# Side-chain swaps in an antibody against Immunity protein 7

A strand-borne tryptophan marks the site on Immunity protein 7, from Streptomycetaceae, where it lies near a helix and an acidic loop. The binder was an antibody Fv. All structures and effects described here were computed, not measured.

Target: MFEYHGWINVQESAGAGADDDDFDDGRLREIVEGIERRIREIDSPYLLDLRWMNGQVFVHVGGFPNHRDAEIVGFFQEIGERAPGSYGLLHVRDDEDPARENEVLVIRMVRGRVTEHSEPLLSPCIPLLEDQFEG

Starting design: VH: EVQLVESGGGLVQPGGSLRLSCAASGFTLSYYYMTWVRQAPGKGLEWVSVIDNNRKTYYADSVKGRFTISRHNSKNTLFLQMNSLRAEDTAVYYCARLDGDGGLAVWGQGTTVTVSS VL: DIQMTQSPSSLSASVGDRVTITCRASQSVIFLLNWYQQKPGKAPKLLIFAASKLHTGAPSRFSGSGSGTDFTLTISSLQPEDFATYYCQQFEFRGRSTFGQGTKLEIK

Binder residues carry H: or L: for the heavy or light chain, numbered sequentially along each; unprefixed residues are the target's. Initially, H:Leu98, L:Phe31, L:Leu32 and L:Phe93 surrounded that tryptophan, Trp52. Each mutant was made from, and compared with, the best so far, called the working design.

## H:Gly102 to Tyr

The mutant H:glycine 102 to tyrosine was classed as strongly affinity-reducing in prediction. This CDR-H3 glycine had only grazed Trp52, and with a ring in its place no reliable complex emerged.

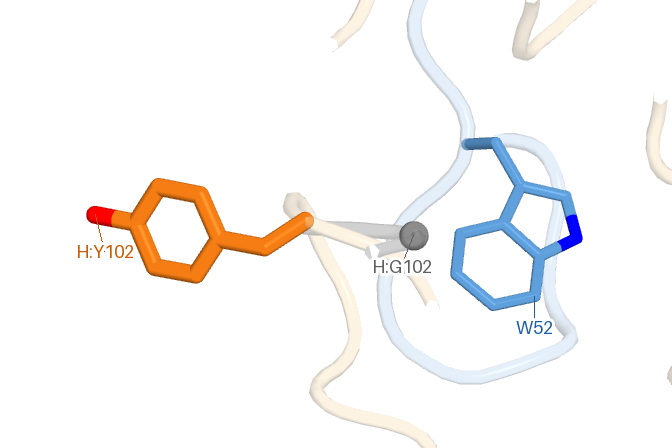
H:Gly102 to Tyr near Trp52, overlaid on the earlier pose, with the old side chain gray, the new orange and target residues blue. Throughout, dashed lines are the polar contacts of just the one model drawn; some don't hold up in repeat predictions, and the text doesn't count them.

## H:Gly102 to Ser

Changing H:glycine 102 to serine made the modelled hold much looser. Even this small side chain left the placement uncertain, suggesting that the loop had no spare room or needed glycine's backbone freedom.

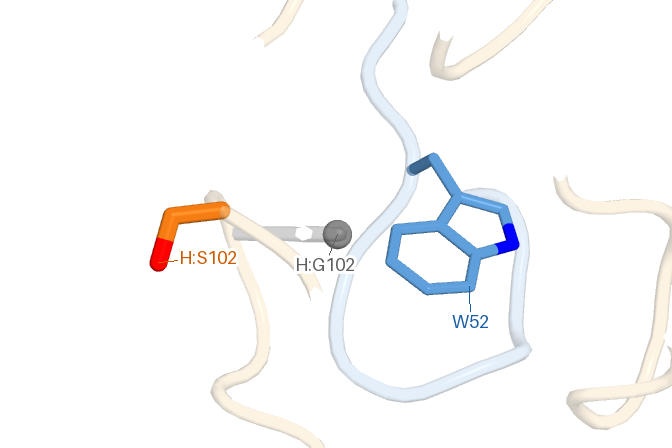
H:Gly102 to Ser near Trp52.

## H:Tyr58 to Arg

The H:tyrosine 58 to arginine variant showed improved predicted binding. In CDR-H2, tyrosine had merely brushed Phe23. Arginine rested against that ring and formed salt bridges with Asp20 and Asp25, a plausible match of positive charge to acidic surface. Framework H:Lys64 also paired with Asp20 and Asp21, although L:Phe93 lost its backbone hydrogen bond to Trp52. This became the working design.

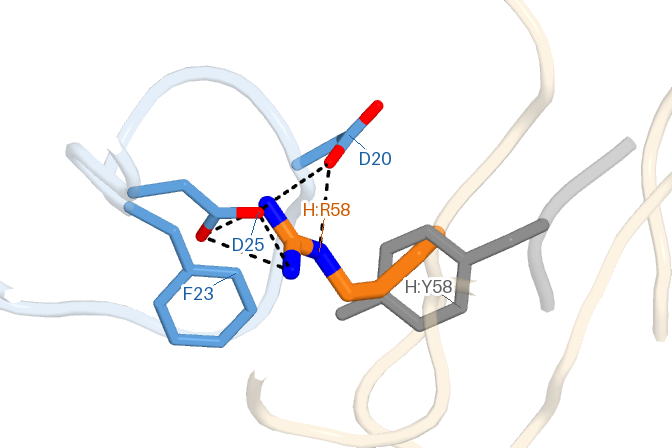
H:Tyr58 to Arg with Asp20, Phe23 and Asp25.

## H:Tyr33 to Asn, H:Arg58 to Gln, L:Arg94 to Lys

Swapping H:tyrosine 33 to asparagine, H:arginine 58 to glutamine and L:arginine 94 to lysine sharply lowered predicted affinity. The CDR-H1 tyrosine had lain against Asn54 and Gly55, while L:Arg94 in CDR-L3 had bonded to Gln11, Glu12 and Gly55. Glutamine could not replace the charge of H:Arg58, but without a dependable model no swap could be singled out.

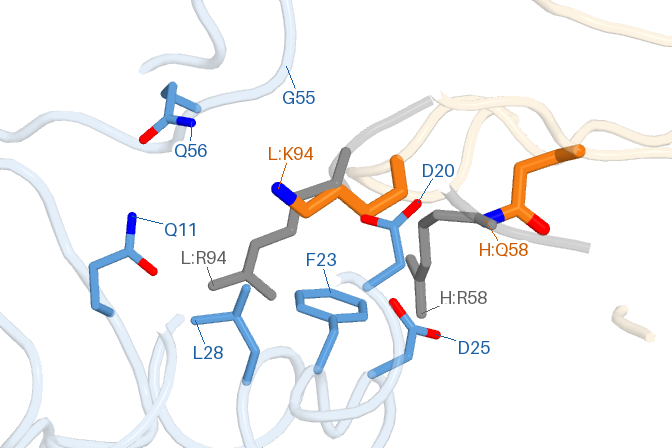
L:Arg94 to Lys and H:Arg58 to Gln with target residues including Gln11, Asp20, Phe23 and Asp25.

## H:Asp99 to Asn

The mutant H:aspartate 99 to asparagine was predicted to be essentially affinity-neutral. Both CDR-H3 residues only skimmed Trp52, so the charge apparently mattered little. Aspartate was retained.

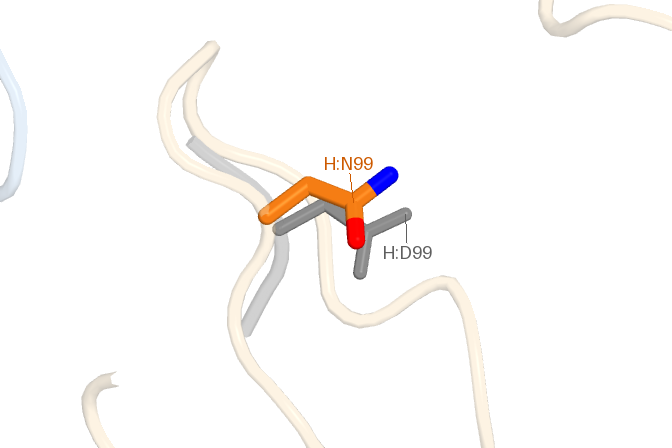
H:Asp99 to Asn, with no target residue near enough to draw.

## L:Leu32 to Val, L:Phe93 to Ile, L:Arg94 to Val

With L:leucine 32 to valine, L:phenylalanine 93 to isoleucine and L:arginine 94 to valine, the computed hold was far looser. The leucine had touched Trp52, and the phenylalanine had covered Leu28, Val32 and Val57. No trustworthy arrangement was found, perhaps because shorter, beta-branched side chains fitted poorly and valine could not reproduce arginine's polar bonds.

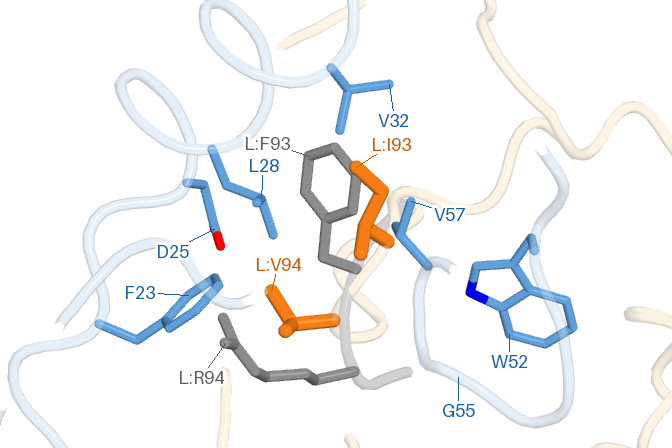
L:Phe93 to Ile and L:Arg94 to Val with target residues including Phe23, Leu28, Val32 and Trp52.

## H:Tyr33 to Ile, H:Gly100 to Glu, L:Phe93 to Leu

The variant combining H:tyrosine 33 to isoleucine, H:glycine 100 to glutamate and L:phenylalanine 93 to leucine showed better predicted binding. Isoleucine traded Asn54 and Gly55 for Trp52, while glutamate leaned on Asn54 with a backbone hydrogen bond. Leucine nestled among Leu28, Val32, Trp52 and Val57 and restored the backbone bond to Trp52. Closer enclosure of the tryptophan may have helped, though the contributions were inseparable. All three entered the working design.

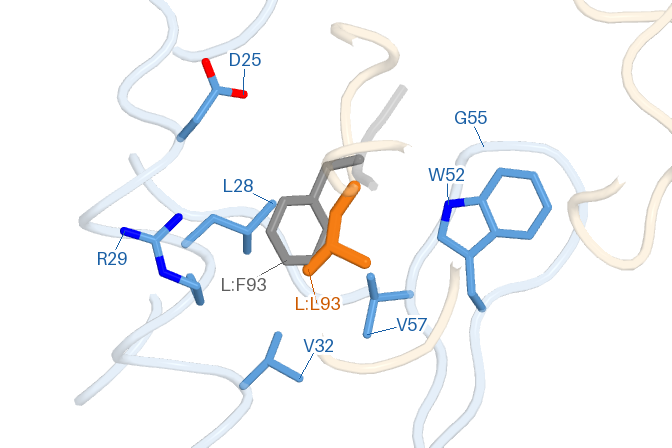
L:Phe93 to Leu with target residues including Leu28, Val32, Trp52 and Val57.

## H:Asp99 to Glu, L:Ser28 to Leu, L:Arg96 to Ser

Exchanging H:aspartate 99 to glutamate, L:serine 28 to leucine and L:arginine 96 to serine greatly lowered expected affinity. In CDR-L1, leucine gave up serine's hydrogen bond to Glu33 for a backbone bond to Arg29. Position L:96 lost its faint contact with Asp25, while H:99 stayed peripheral. The binder also shifted, parting H:Ile33 from Trp52 and H:Arg58 from Phe23, so the cost probably extended beyond the swapped positions.

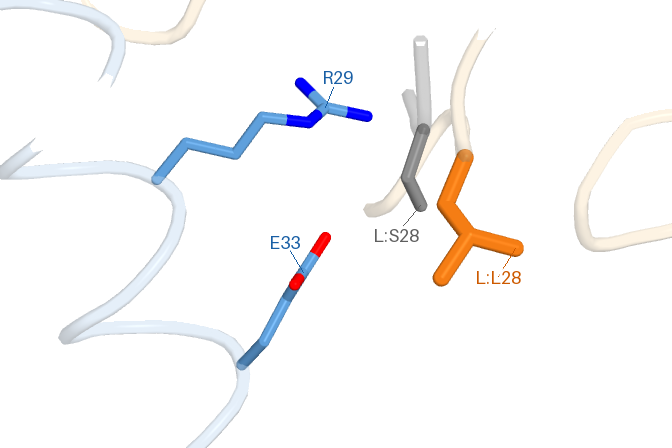
L:Ser28 to Leu with Arg29 and Glu33.

## H:Ile33 to Val, H:Arg58 to Gly, L:Arg94 to Lys

The mutant with H:isoleucine 33 to valine, H:arginine 58 to glycine and L:arginine 94 to lysine was modelled as strongly affinity-reducing. Valine fell short of Trp52, and glycine surrendered the salt bridges to Asp20 and Asp25. Lysine still paired with Glu12 but lost the hydrogen bonds to Val10, Gln11 and Gly55, suggesting that charge alone could not replace arginine's branched array of donors.

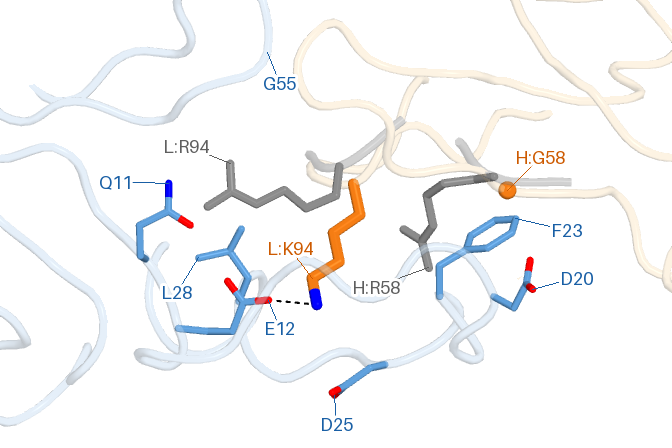
L:Arg94 to Lys and H:Arg58 to Gly with target residues including Gln11, Glu12, Asp20 and Asp25.

## H:Ile33 to Phe, H:Arg58 to Gly, L:Arg94 to Ser

After H:isoleucine 33 to phenylalanine, H:arginine 58 to glycine and L:arginine 94 to serine, the predicted hold was much weaker. Phenylalanine kept Trp52 and added Gly55, but glycine made no lasting contact and serine offered only a hydrogen bond to Asp25. Removing both arginines from the acidic patch was the likeliest cause.

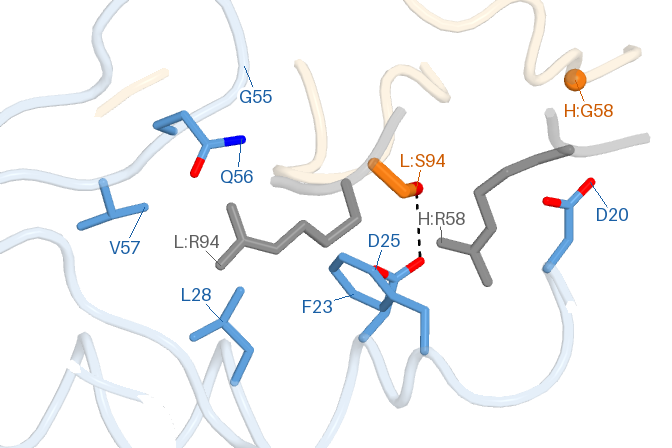
L:Arg94 to Ser and H:Arg58 to Gly with target residues including Asp20, Phe23 and Asp25.

## H:Ile33 to Asp, H:Gly102 to Phe, L:Leu93 to Ile

The variant bearing H:isoleucine 33 to aspartate, H:glycine 102 to phenylalanine and L:leucine 93 to isoleucine showed greatly reduced computed binding. All three positions had bordered Trp52, and no convincing complex remained. Given the earlier mutants, losing the glycine might have sufficed, leaving the other swaps hard to judge.

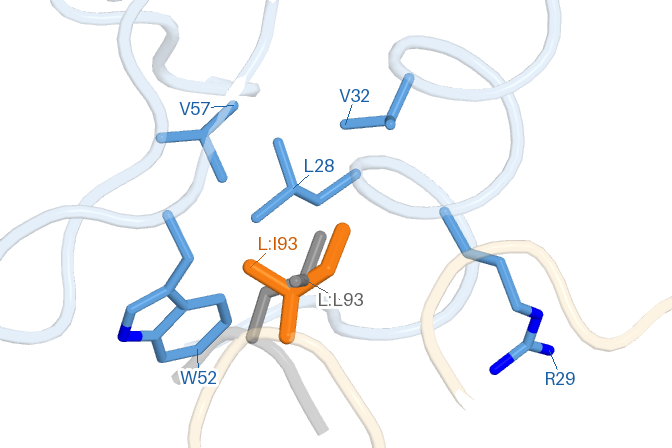
L:Leu93 to Ile with Leu28, Arg29, Val32, Trp52 and Val57.

## H:Arg58 to Tyr, H:Glu100 to Gly, L:Leu93 to Phe

Reverting H:arginine 58 to tyrosine, H:glutamate 100 to glycine and L:leucine 93 to phenylalanine lowered predicted affinity. Tyrosine abandoned the aspartates, while glycine kept only the backbone bond to Asn54. Phenylalanine touched more of the target than leucine had, but neighbouring L:Phe31 lost Val32 and Trp52, so the larger ring may have gained contact at its neighbour's expense.

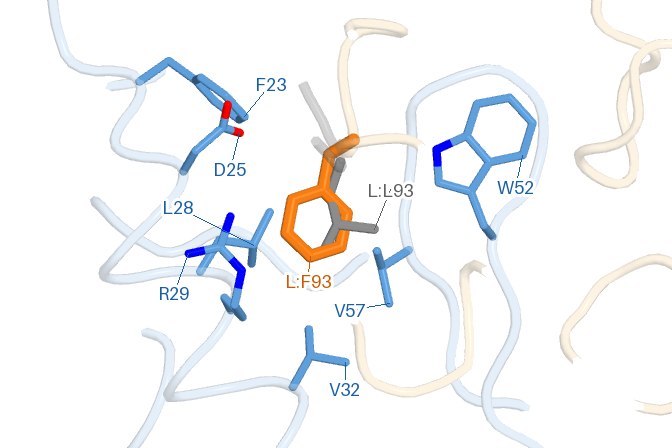
L:Leu93 to Phe with target residues including Phe23, Leu28, Val32 and Trp52.

## H:Arg55 to Gly, H:Lys56 to Arg, H:Leu104 to Met

The mutant with H:arginine 55 to glycine, H:lysine 56 to arginine and H:leucine 104 to methionine was predicted to be affinity-enhancing. In CDR-H2, the new arginine settled against Ala18 and Phe23, where lysine had scarcely reached Gly17 and Phe23. Its flat guanidinium group may have suited that surface. The other positions made no persistent target contact before or after, though indirect effects remained possible. All three swaps joined the working design.

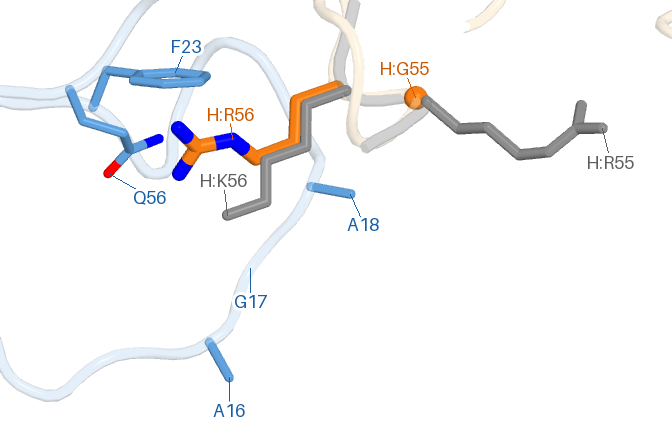
H:Lys56 to Arg and H:Arg55 to Gly with target residues including Gly17, Ala18 and Phe23.

## H:Tyr31 to Ser, H:Asp101 to Glu, L:Ile30 to Leu

Changing H:tyrosine 31 to serine, H:aspartate 101 to glutamate and L:isoleucine 30 to leucine loosened the modelled hold. The heavy-chain positions remained marginal to Asn54 and Trp52, and leucine met Arg29, Val32 and Glu33 as isoleucine had. These contacts did not explain the decline, although nearby L:Ser28 lost its bond to Glu33 and L:Gln27 its packing against Arg29.

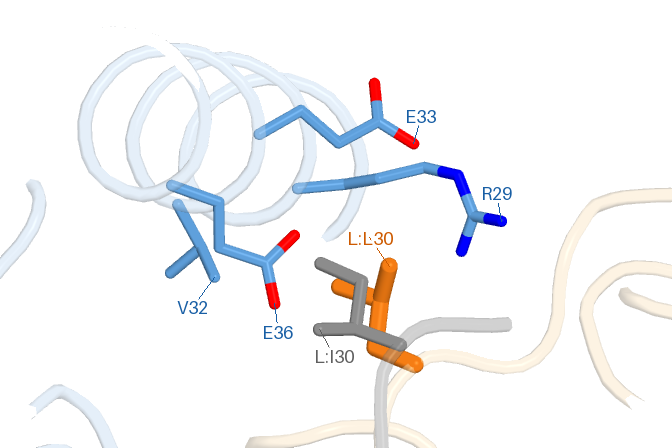
L:Ile30 to Leu with Arg29, Val32, Glu33 and Glu36.

## The final design and the target's preferences

The best design carried H:Ile33, H:Gly55, H:Arg56, H:Arg58, H:Glu100, H:Met104 and L:Leu93. Its interface was confidently modelled, and its predicted binding far exceeded that of the start.

Final design: VH: EVQLVESGGGLVQPGGSLRLSCAASGFTLSYYIMTWVRQAPGKGLEWVSVIDNNGRTRYADSVKGRFTISRHNSKNTLFLQMNSLRAEDTAVYYCARLDEDGGMAVWGQGTTVTVSS VL: DIQMTQSPSSLSASVGDRVTITCRASQSVIFLLNWYQQKPGKAPKLLIFAASKLHTGAPSRFSGSGSGTDFTLTISSLQPEDFATYYCQQFELRGRSTFGQGTKLEIK

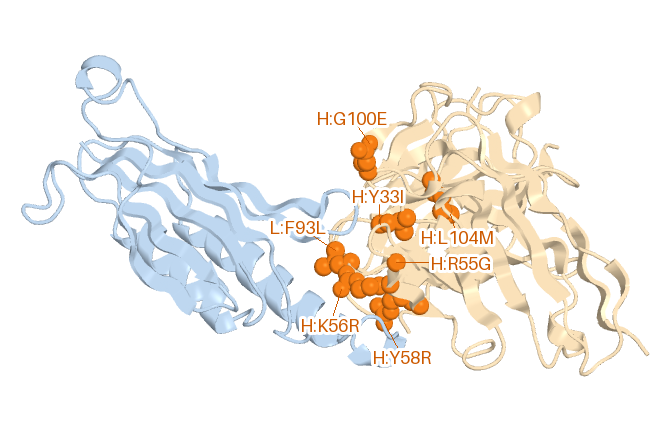
The final complex, target pale blue and binder pale orange, with side chains differing from the start as orange spheres.

The predictions favored nonpolar side chains around Trp52 and the adjoining Leu28, Val32 and Val57, supplied by H:Ile33, H:Leu98, L:Phe31, L:Leu32 and L:Leu93. At the acidic patch they favored arginine: H:Arg58 for Asp20 and Asp25, L:Arg94 for Gln11 and Glu12, and both, with H:Arg56, against Phe23. Of the retained swaps, only H:Arg58 was tested alone. At the rim, polar L:Gln27 and L:Ser28 complemented Arg29 and Glu33, and the backbone of H:Glu100 met Asn54.

The models argued against replacing H:Gly102, even with serine. From combined swaps, they also discouraged giving up H:Arg58 or L:Arg94, even for lysine at the latter, and, more tentatively, placing isoleucine at L:93 or a small or polar residue at H:33.